# Antibody mutations against a Phaeovulum DUF3572 family protein

Target: MRIGQDTAEDLAASATIWLAGDPEIAGGFLSATGLAPEDLAQVAGDRGFLLAVLDYLLQRDDWVLAFARDQGIDPALPMLARQVLAGRAGMNWT

Starting Fv, heavy chain (HC) and light chain (LC), each numbered sequentially: VH: EVQLQESGPSLVKPSQTLSLTCSVTGDSITDGRWNWIRKFPGNKLEYMGYIYYEDYTYYNPSLESRISITRDTSKNQYYLQLNSVTTEDTATYFCARTVLAKNSLYWGQGTTLTVSS VL: QAVVTQESALTTSPGETVTLTCRSSTGAVTLFPGLNWVQEKPDHLFTGLIGGISNRFPGVPARFSGSLIGDKAALTITGAQTEDEAIYFCALWTPKLRVFGGGTKLTVL

This is the structural model for those sequences.
Amino acid sequence: MRIGQDTAEDLAASATIWLAGDPEIAGGFLSATGLAPEDLAQVAGDRGFLLAVLDYLLQRDDWVLAFARDQGIDPALPMLARQVLAGRAGMNWT
Amino acid sequence: EVQLQESGPSLVKPSQTLSLTCSVTGDSITDGRWNWIRKFPGNKLEYMGYIYYEDYTYYNPSLESRISITRDTSKNQYYLQLNSVTTEDTATYFCARTVLAKNSLYWGQGTTLTVSS
Amino acid sequence: QAVVTQESALTTSPGETVTLTCRSSTGAVTLFPGLNWVQEKPDHLFTGLIGGISNRFPGVPARFSGSLIGDKAALTITGAQTEDEAIYFCALWTPKLRVFGGGTKLTVL
């Protein structure tokens, strides 16, 4: 299964919005990454940020399932999006 | 350059089904999110829903019982169907492309549809 | 159930700085990076301005900036121009909410 670049980036941006809607999950992300709360307002365009969001989401199967339900998508899609965003850098990851 | 153009009837009778087409040029509808938005008389906007990769859809809960969004990737078109319309569905209908990660929002020109006896 | 509230109208003058605000009834917008600002000019001409809180869309003039002010999102036009006379909508794009504000009519005299 292959997804396009824009689809992958849009999914990651949606994941950012999803985690920002839950203060506990957002707080954990900020703690894990060292980011300030205002950095969540900088959602679009930053590939490194979007990749970090997907990596964080993918640590918990229950989060992936909840996000996929909210989006109405296949739970496998966040991992595919992560792989697309990793791109050329992702060659070192797989 | 992505361009979106709405087409369909300008008049529909109450209780009938509204059907609109968005024709897309300059990019493939297989990538990104493809939306329907309407603007009522009185300048209120309502987000209706989107179609996404592998025909995943999201619908505004207020419309969920009546709305269907589909696509034909071979024609690079996506469609809005709204069942059981009333005069309250009279609006200008827009197709729109959003890609949140690219901060991109492309609107069609809009097509006005009147629901009247 | 969510209501997005904007000023109904604002008046400014060329060269002035004006700020439009957007508030959600379901809570502070500080946790909703899916906020967008769009401009509507005559004949249904819609142009996206800001995605997230502060990210300008490509081609949008630098005089448009987005920010947070308390529990509200803000669109600031620094050095307003006569062509900025328009209706400005904020839109909340979250997994659970897809709503527009009522729009702010900006008059530039």

All structures and outcomes here are computed predictions, not measurements.

## HC glycine 32 to arginine, tyrosine 56 to phenylalanine

Q: HC Gly32's backbone hydrogen-bonds to target Thr7, while HC Tyr56 lies against target residues 72–74, bonding to Asp74's backbone. How does this candidate fare?

A: It scores far below the starting design, which remains the template for further mutations. No reliable pose emerges; arginine's bulk or the missing hydroxyl could be responsible.

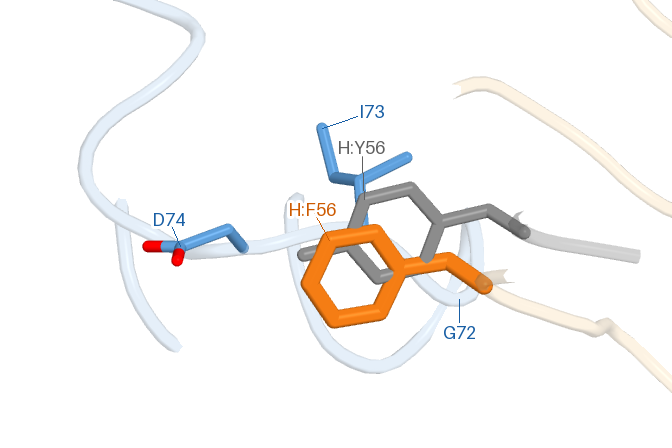
HC tyrosine 56 to phenylalanine beside target Gly72, Ile73 and Asp74, with old side chains gray, new ones orange and target residues blue. The close-ups each come from a single predicted structure, whose polar contacts are dashed; the discussion ignores those that don't recur across predictions.

## HC tyrosines 52 and 53 to phenylalanine; LC phenylalanine 32 to serine, lysine 96 to arginine

Q: HC Tyr52 bonds to target Thr7's backbone; HC Tyr53 bonds to Arg2's and covers Met1, Ile3 and Leu77. LC Phe32 lacks lasting contacts, and LC Lys96 grazes target Asp70. What happens?

A: The calculation favors this candidate, making it the template. Both hydrogen bonds go, but HC Phe53 keeps its packing and HC Phe52 adds target Leu11. Plain rings may suit this greasy patch, though no mutation is isolated.

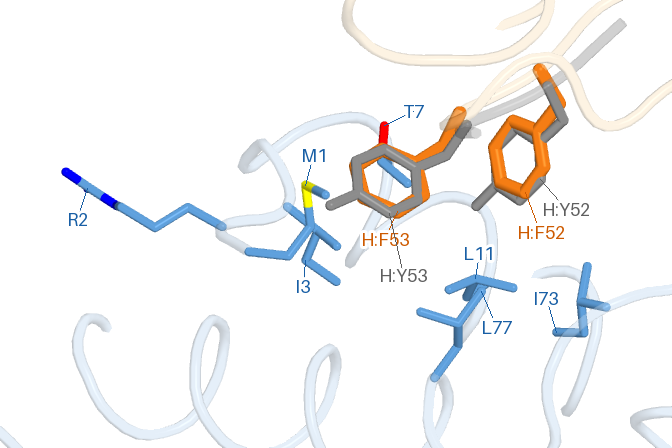
HC tyrosines 52 and 53 to phenylalanine, near target Ile3, Thr7 and Leu11.

## HC aspartate 31 to serine, phenylalanine 52 to glycine

Q: HC Asp31 hydrogen-bonds to target Asp6 and Thr7, despite sharing Asp6's charge. HC Phe52 rests on target Thr7 and Leu11. Can both shrink?

A: The candidate is strongly disfavored, with no dependable pose. Trimming both probably removes too much support around target Thr7.

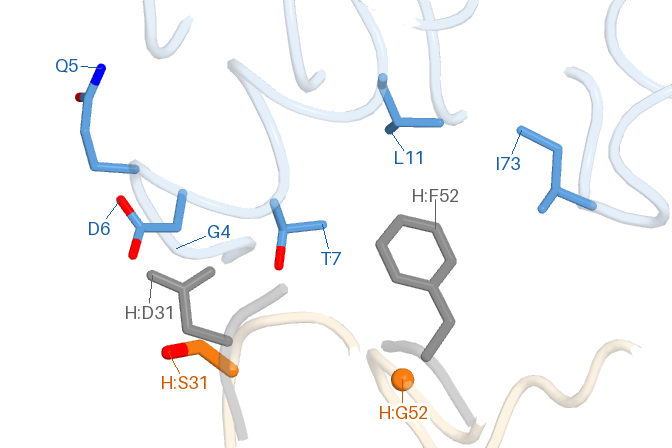
HC aspartate 31 to serine and phenylalanine 52 to glycine, overlaid on the template's pose near target Asp6, Thr7 and Leu11.

## HC arginine 33 to lysine, arginine 97 to histidine

Q: HC Arg33 forms a salt bridge with target Asp10 and bonds to Ser14 and Gln71. HC Arg97 pairs with target Asp6. What changes?

A: The candidate scores level with the template, which stays. HC Lys33 keeps the Asp10 and Ser14 links, while HC His97 loses its contact, suggesting that bridge is dispensable.

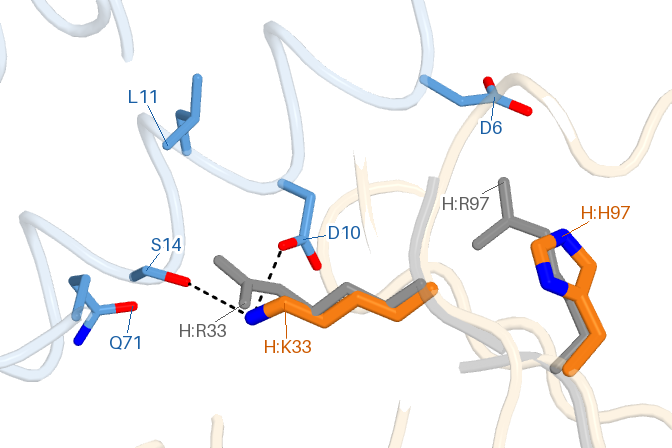
HC arginine 33 to lysine and arginine 97 to histidine, with target Asp6 and Asp10.

## HC aspartate 31 to glutamate, alanine 101 to leucine; LC proline 95 to tyrosine

Q: HC Asp31 bonds to target Asp6 and Thr7, HC Ala101 touches Glu9, and LC Pro95 meets Ile17 and Trp18. What do larger residues do?

A: The result is about even, so the template stands. HC Glu31 still bonds to target Thr7, HC Leu101 reaches Ala13, Ala44 and Leu50, and LC Tyr95 trades Ile17 for Asp70 and Gln71. Gains and losses may cancel.

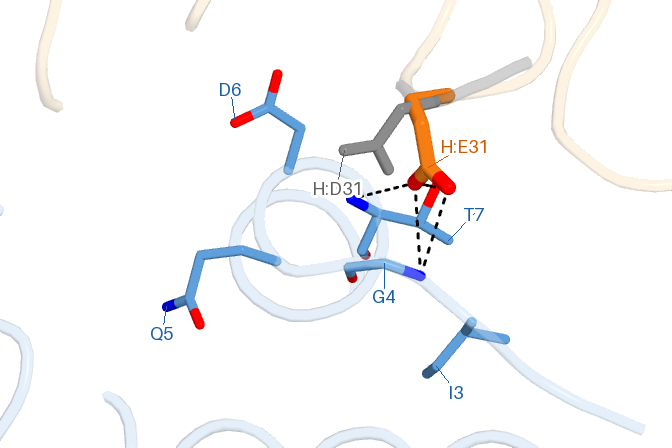
HC aspartate 31 to glutamate, beside target Gly4, Asp6 and Thr7.

## HC aspartate 31 to serine, tyrosine 56 to tryptophan, leucine 100 to asparagine

Q: HC Asp31 bonds to target Thr7, HC Tyr56 to Asp74's backbone, and HC Leu100 touches Ala13. Where does this candidate land?

A: Far below the template, without a credible pose. Both HC Ser31 candidates fare badly while glutamate is tolerated, hinting that the carboxylate matters, although other mutations accompany each.

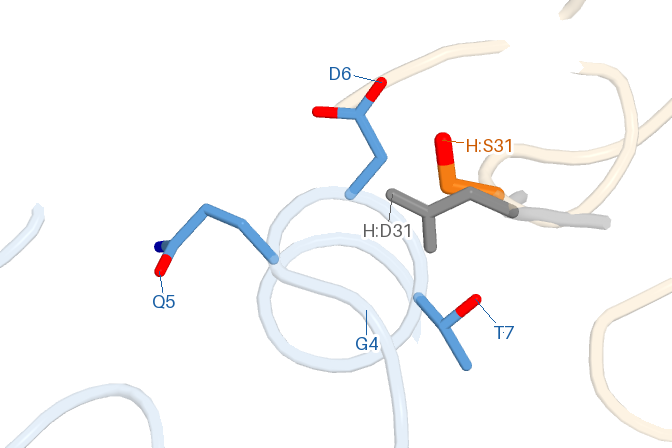
HC aspartate 31 to serine, overlaid on the template's pose near target Asp6 and Thr7.

## HC glutamate 54 to histidine; LC glycine 52 to asparagine

Q: HC Glu54 leans on target Met1, and LC Gly52 brushes Ala41. What is the effect?

A: The calculation disfavors the pair. LC Asn52 gains target Ala44, but HC His54 nearly leaves Met1 and LC Pro95 loses Trp18. The lost packing may outweigh the gain.

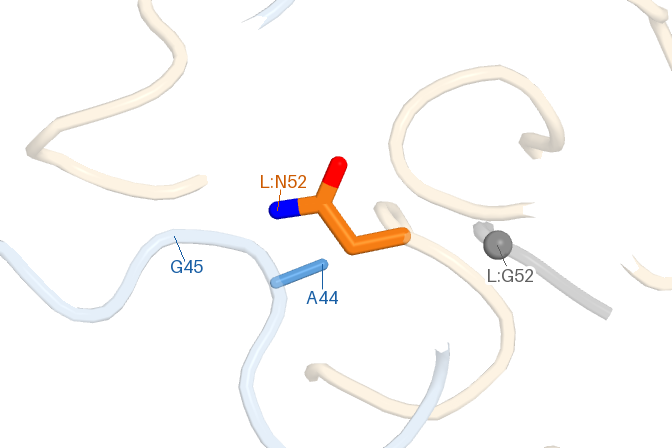
LC glycine 52 to asparagine, near target Ala44 and Gly45.

## HC aspartate 27 to proline, glycine 32 to threonine, arginine 33 to glycine

Q: HC Asp27 sits near like-charged target Asp6, HC Gly32 bonds to Thr7, and HC Arg33 pairs with Asp10. How does the rewritten loop score?

A: It falls far below the template, and its placement is uncertain. Losing the Asp10 bridge or reshaping the loop plausibly outweighs any relief of repulsion.

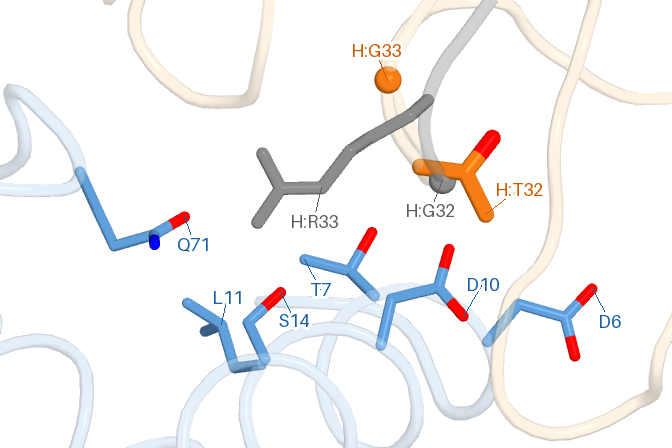
HC arginine 33 to glycine and glycine 32 to threonine, near target Thr7 and Asp10.

## HC valine 99 to tyrosine; LC proline 33 to isoleucine

Q: HC Val99 has no persistent contact, and LC Pro33 rests on target Thr16 and Ile17. What follows?

A: This candidate scores far above the template and replaces it. HC Tyr99 packs against target Asp6, LC Ile33 adds Ala13, and HC Leu100 gains Ser14 and Ile17. Fuller coverage of this helix likely helps, even as HC Lys102 loses its Asp6 bridge.

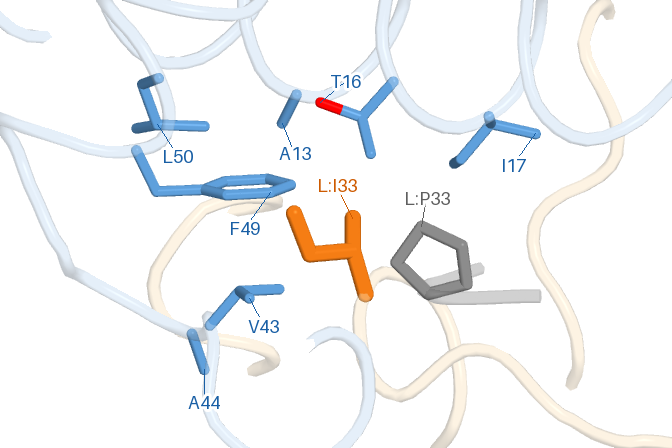
LC proline 33 to isoleucine, with target Ala13, Thr16 and Ile17.

## HC tyrosine 50 to methionine, phenylalanine 52 to leucine, glutamate 54 to aspartate; LC isoleucine 33 to leucine

Q: HC Tyr50 grazes target Gln71, HC Phe52 covers Thr7, Asp10 and Leu11, and HC Glu54 touches Met1. LC Ile33 meets target Ala13, Thr16 and Ile17. How do these swaps fare?

A: They are heavily disfavored, yielding no trustworthy pose. Side-chain shape may matter beyond hydrophobicity, but the four effects cannot be separated.

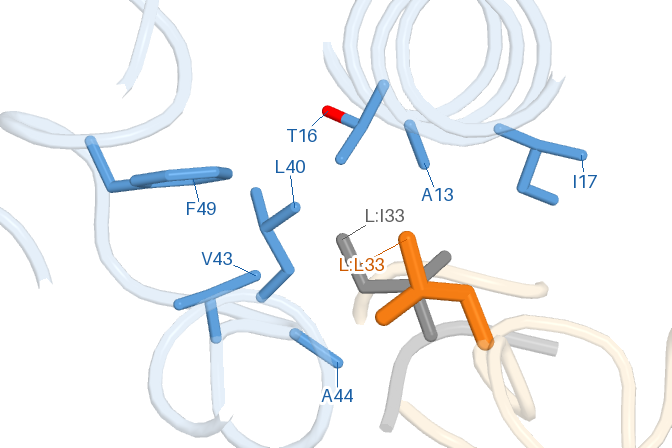
LC isoleucine 33 to leucine, beside target Ala13, Thr16 and Ile17.

## HC aspartate 55 to glycine, threonine 98 to serine, lysine 102 to arginine

Q: HC Asp55 has no stable contact, HC Thr98 skims target Asp10, and HC Lys102 pairs with Glu9. What results?

A: The candidate scores below the template. HC Arg102 bridges both target Asp6 and Glu9, but HC Tyr56 loses Gly72 and LC Trp93 loses Ile17, possibly outweighing that gain.

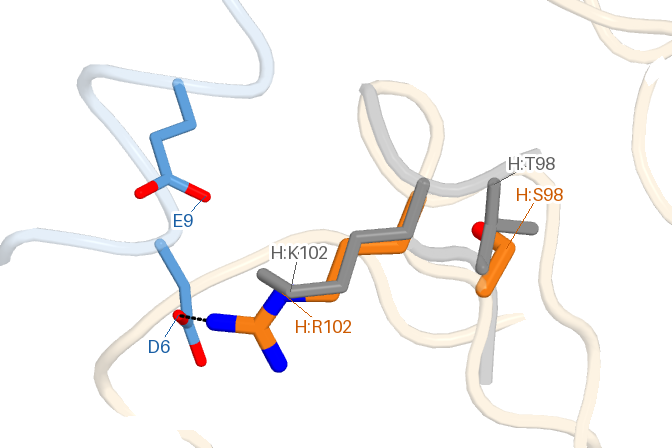
HC lysine 102 to arginine and threonine 98 to serine, with target Asp6 and Glu9.

## HC arginine 33 to asparagine, tyrosine 50 to phenylalanine; LC leucine 31 to proline, arginine 96 to isoleucine

Q: HC Arg33 and LC Arg96 pair with target Asp10 and Asp70 respectively. HC Tyr50 brushes target Gln71, and LC Leu31 touches Ala20. What is predicted?

A: A steep drop below the template, with no settled pose. Removing two charges that face target acids is a plausible cause.

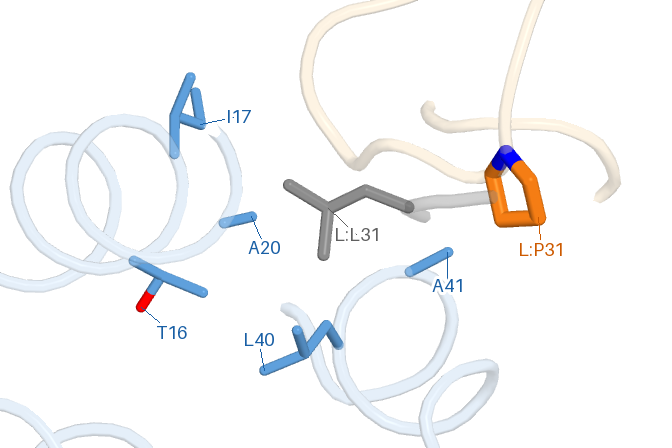
LC leucine 31 to proline, near target Ile17, Ala20 and Leu40.

## HC lysine 102 to arginine; LC threonine 94 to isoleucine

Q: HC Lys102 pairs with target Glu9, and LC Thr94 only just reaches Ile17. How does this combination compare?

A: It is disfavored by the calculation. HC Arg102 again bridges both acids and LC Ile94 meets target Ile17, but LC Trp93 loses Ile17 and LC Ile33 loses Thr16. The new isoleucine may displace useful packing.

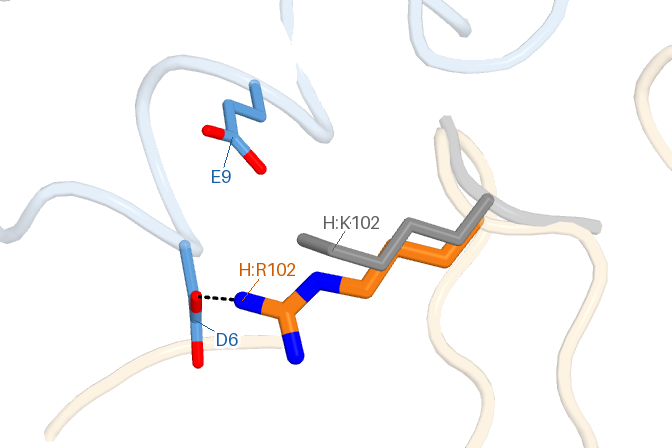
HC lysine 102 to arginine, facing target Asp6 and Glu9.

## HC phenylalanine 52 to tryptophan, leucine 100 to serine; LC proline 95 to histidine, arginine 96 to tyrosine

Q: HC Phe52 covers target Thr7, Asp10 and Leu11; HC Leu100 covers Ala13, Ser14 and Ile17. LC Pro95 contacts target Ile17 and Gln71, and LC Arg96 pairs with Asp70. What happens?

A: The candidate scores far below the template. The pose moves: HC Trp52 and Ser100 bond to target Asp10, and LC His95 meets Trp18 and Asp70. These apparently cannot replace the lost helix packing and salt bridge.

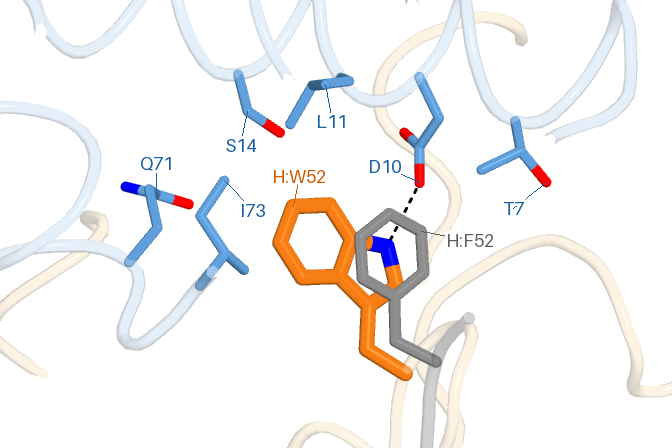
HC phenylalanine 52 to tryptophan, near target Asp10, Leu11 and Ile73.

## HC lysine 102 to arginine; LC proline 95 to asparagine, arginine 98 to phenylalanine

Q: HC Lys102 pairs with target Glu9, LC Pro95 contacts Ile17 and Gln71, and LC Arg98 has no regular partner. How does this set score?

A: Above the template, so it is carried forward. HC Arg102 bridges both acids, LC Asn95 grazes target Gln71, and LC Phe98 makes no lasting contact. The double bridge also appears in disfavored candidates, so it cannot alone explain the gain; LC Trp93 keeping target Ile17 may help.

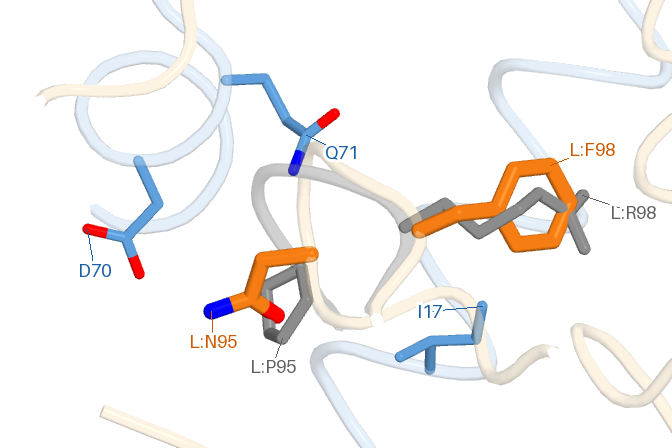
LC proline 95 to asparagine and arginine 98 to phenylalanine, with target Ile17, Asp70 and Gln71.

## What the target wants

This last candidate is the best overall, scoring far above the start with a confidently predicted interface: VH: EVQLQESGPSLVKPSQTLSLTCSVTGDSITDGRWNWIRKFPGNKLEYMGYIFFEDYTYYNPSLESRISITRDTSKNQYYLQLNSVTTEDTATYFCARTYLARNSLYWGQGTTLTVSS VL: QAVVTQESALTTSPGETVTLTCRSSTGAVTLSIGLNWVQEKPDHLFTGLIGGISNRFPGVPARFSGSLIGDKAALTITGAQTEDEAIYFCALWTNRLFVFGGGTKLTVL

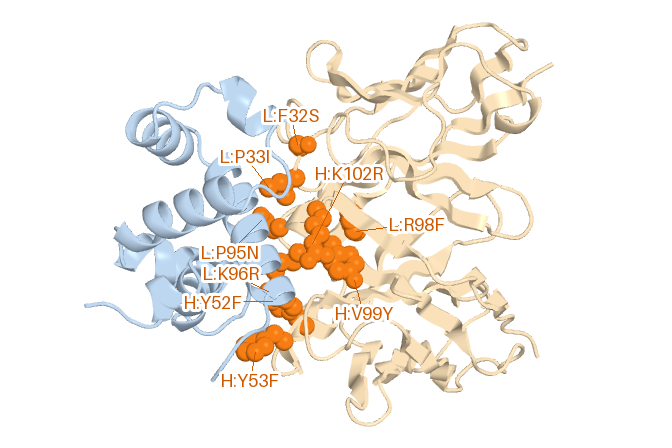
The final complex, with the target pale blue, the binder pale orange and side chains that differ from the start as orange spheres.

The predictions favor positive side chains facing the target's acidic helix: arginine or lysine at HC 33 for Asp10, and at HC 102 for Glu9 and, with arginine, Asp6. Around target Thr7 they favor an acidic hydrogen-bond acceptor at HC 31 and glycine at HC 32.

Favored designs place phenylalanines at HC 52 and 53 over target Ile3, Thr7, Leu11 and Leu77, and tyrosines at HC 56 and 99 against the Gly72–Asp74 loop and Asp6. HC Leu100, LC Ile33 and LC Trp93 supply hydrophobic cover around target Ile17.

The predictions argue against uncharged residues at HC 33, polar ones at HC 100, resizing the HC 52 ring, or disturbing LC Trp93's packing. Because every candidate combines mutations, these preferences remain inferences.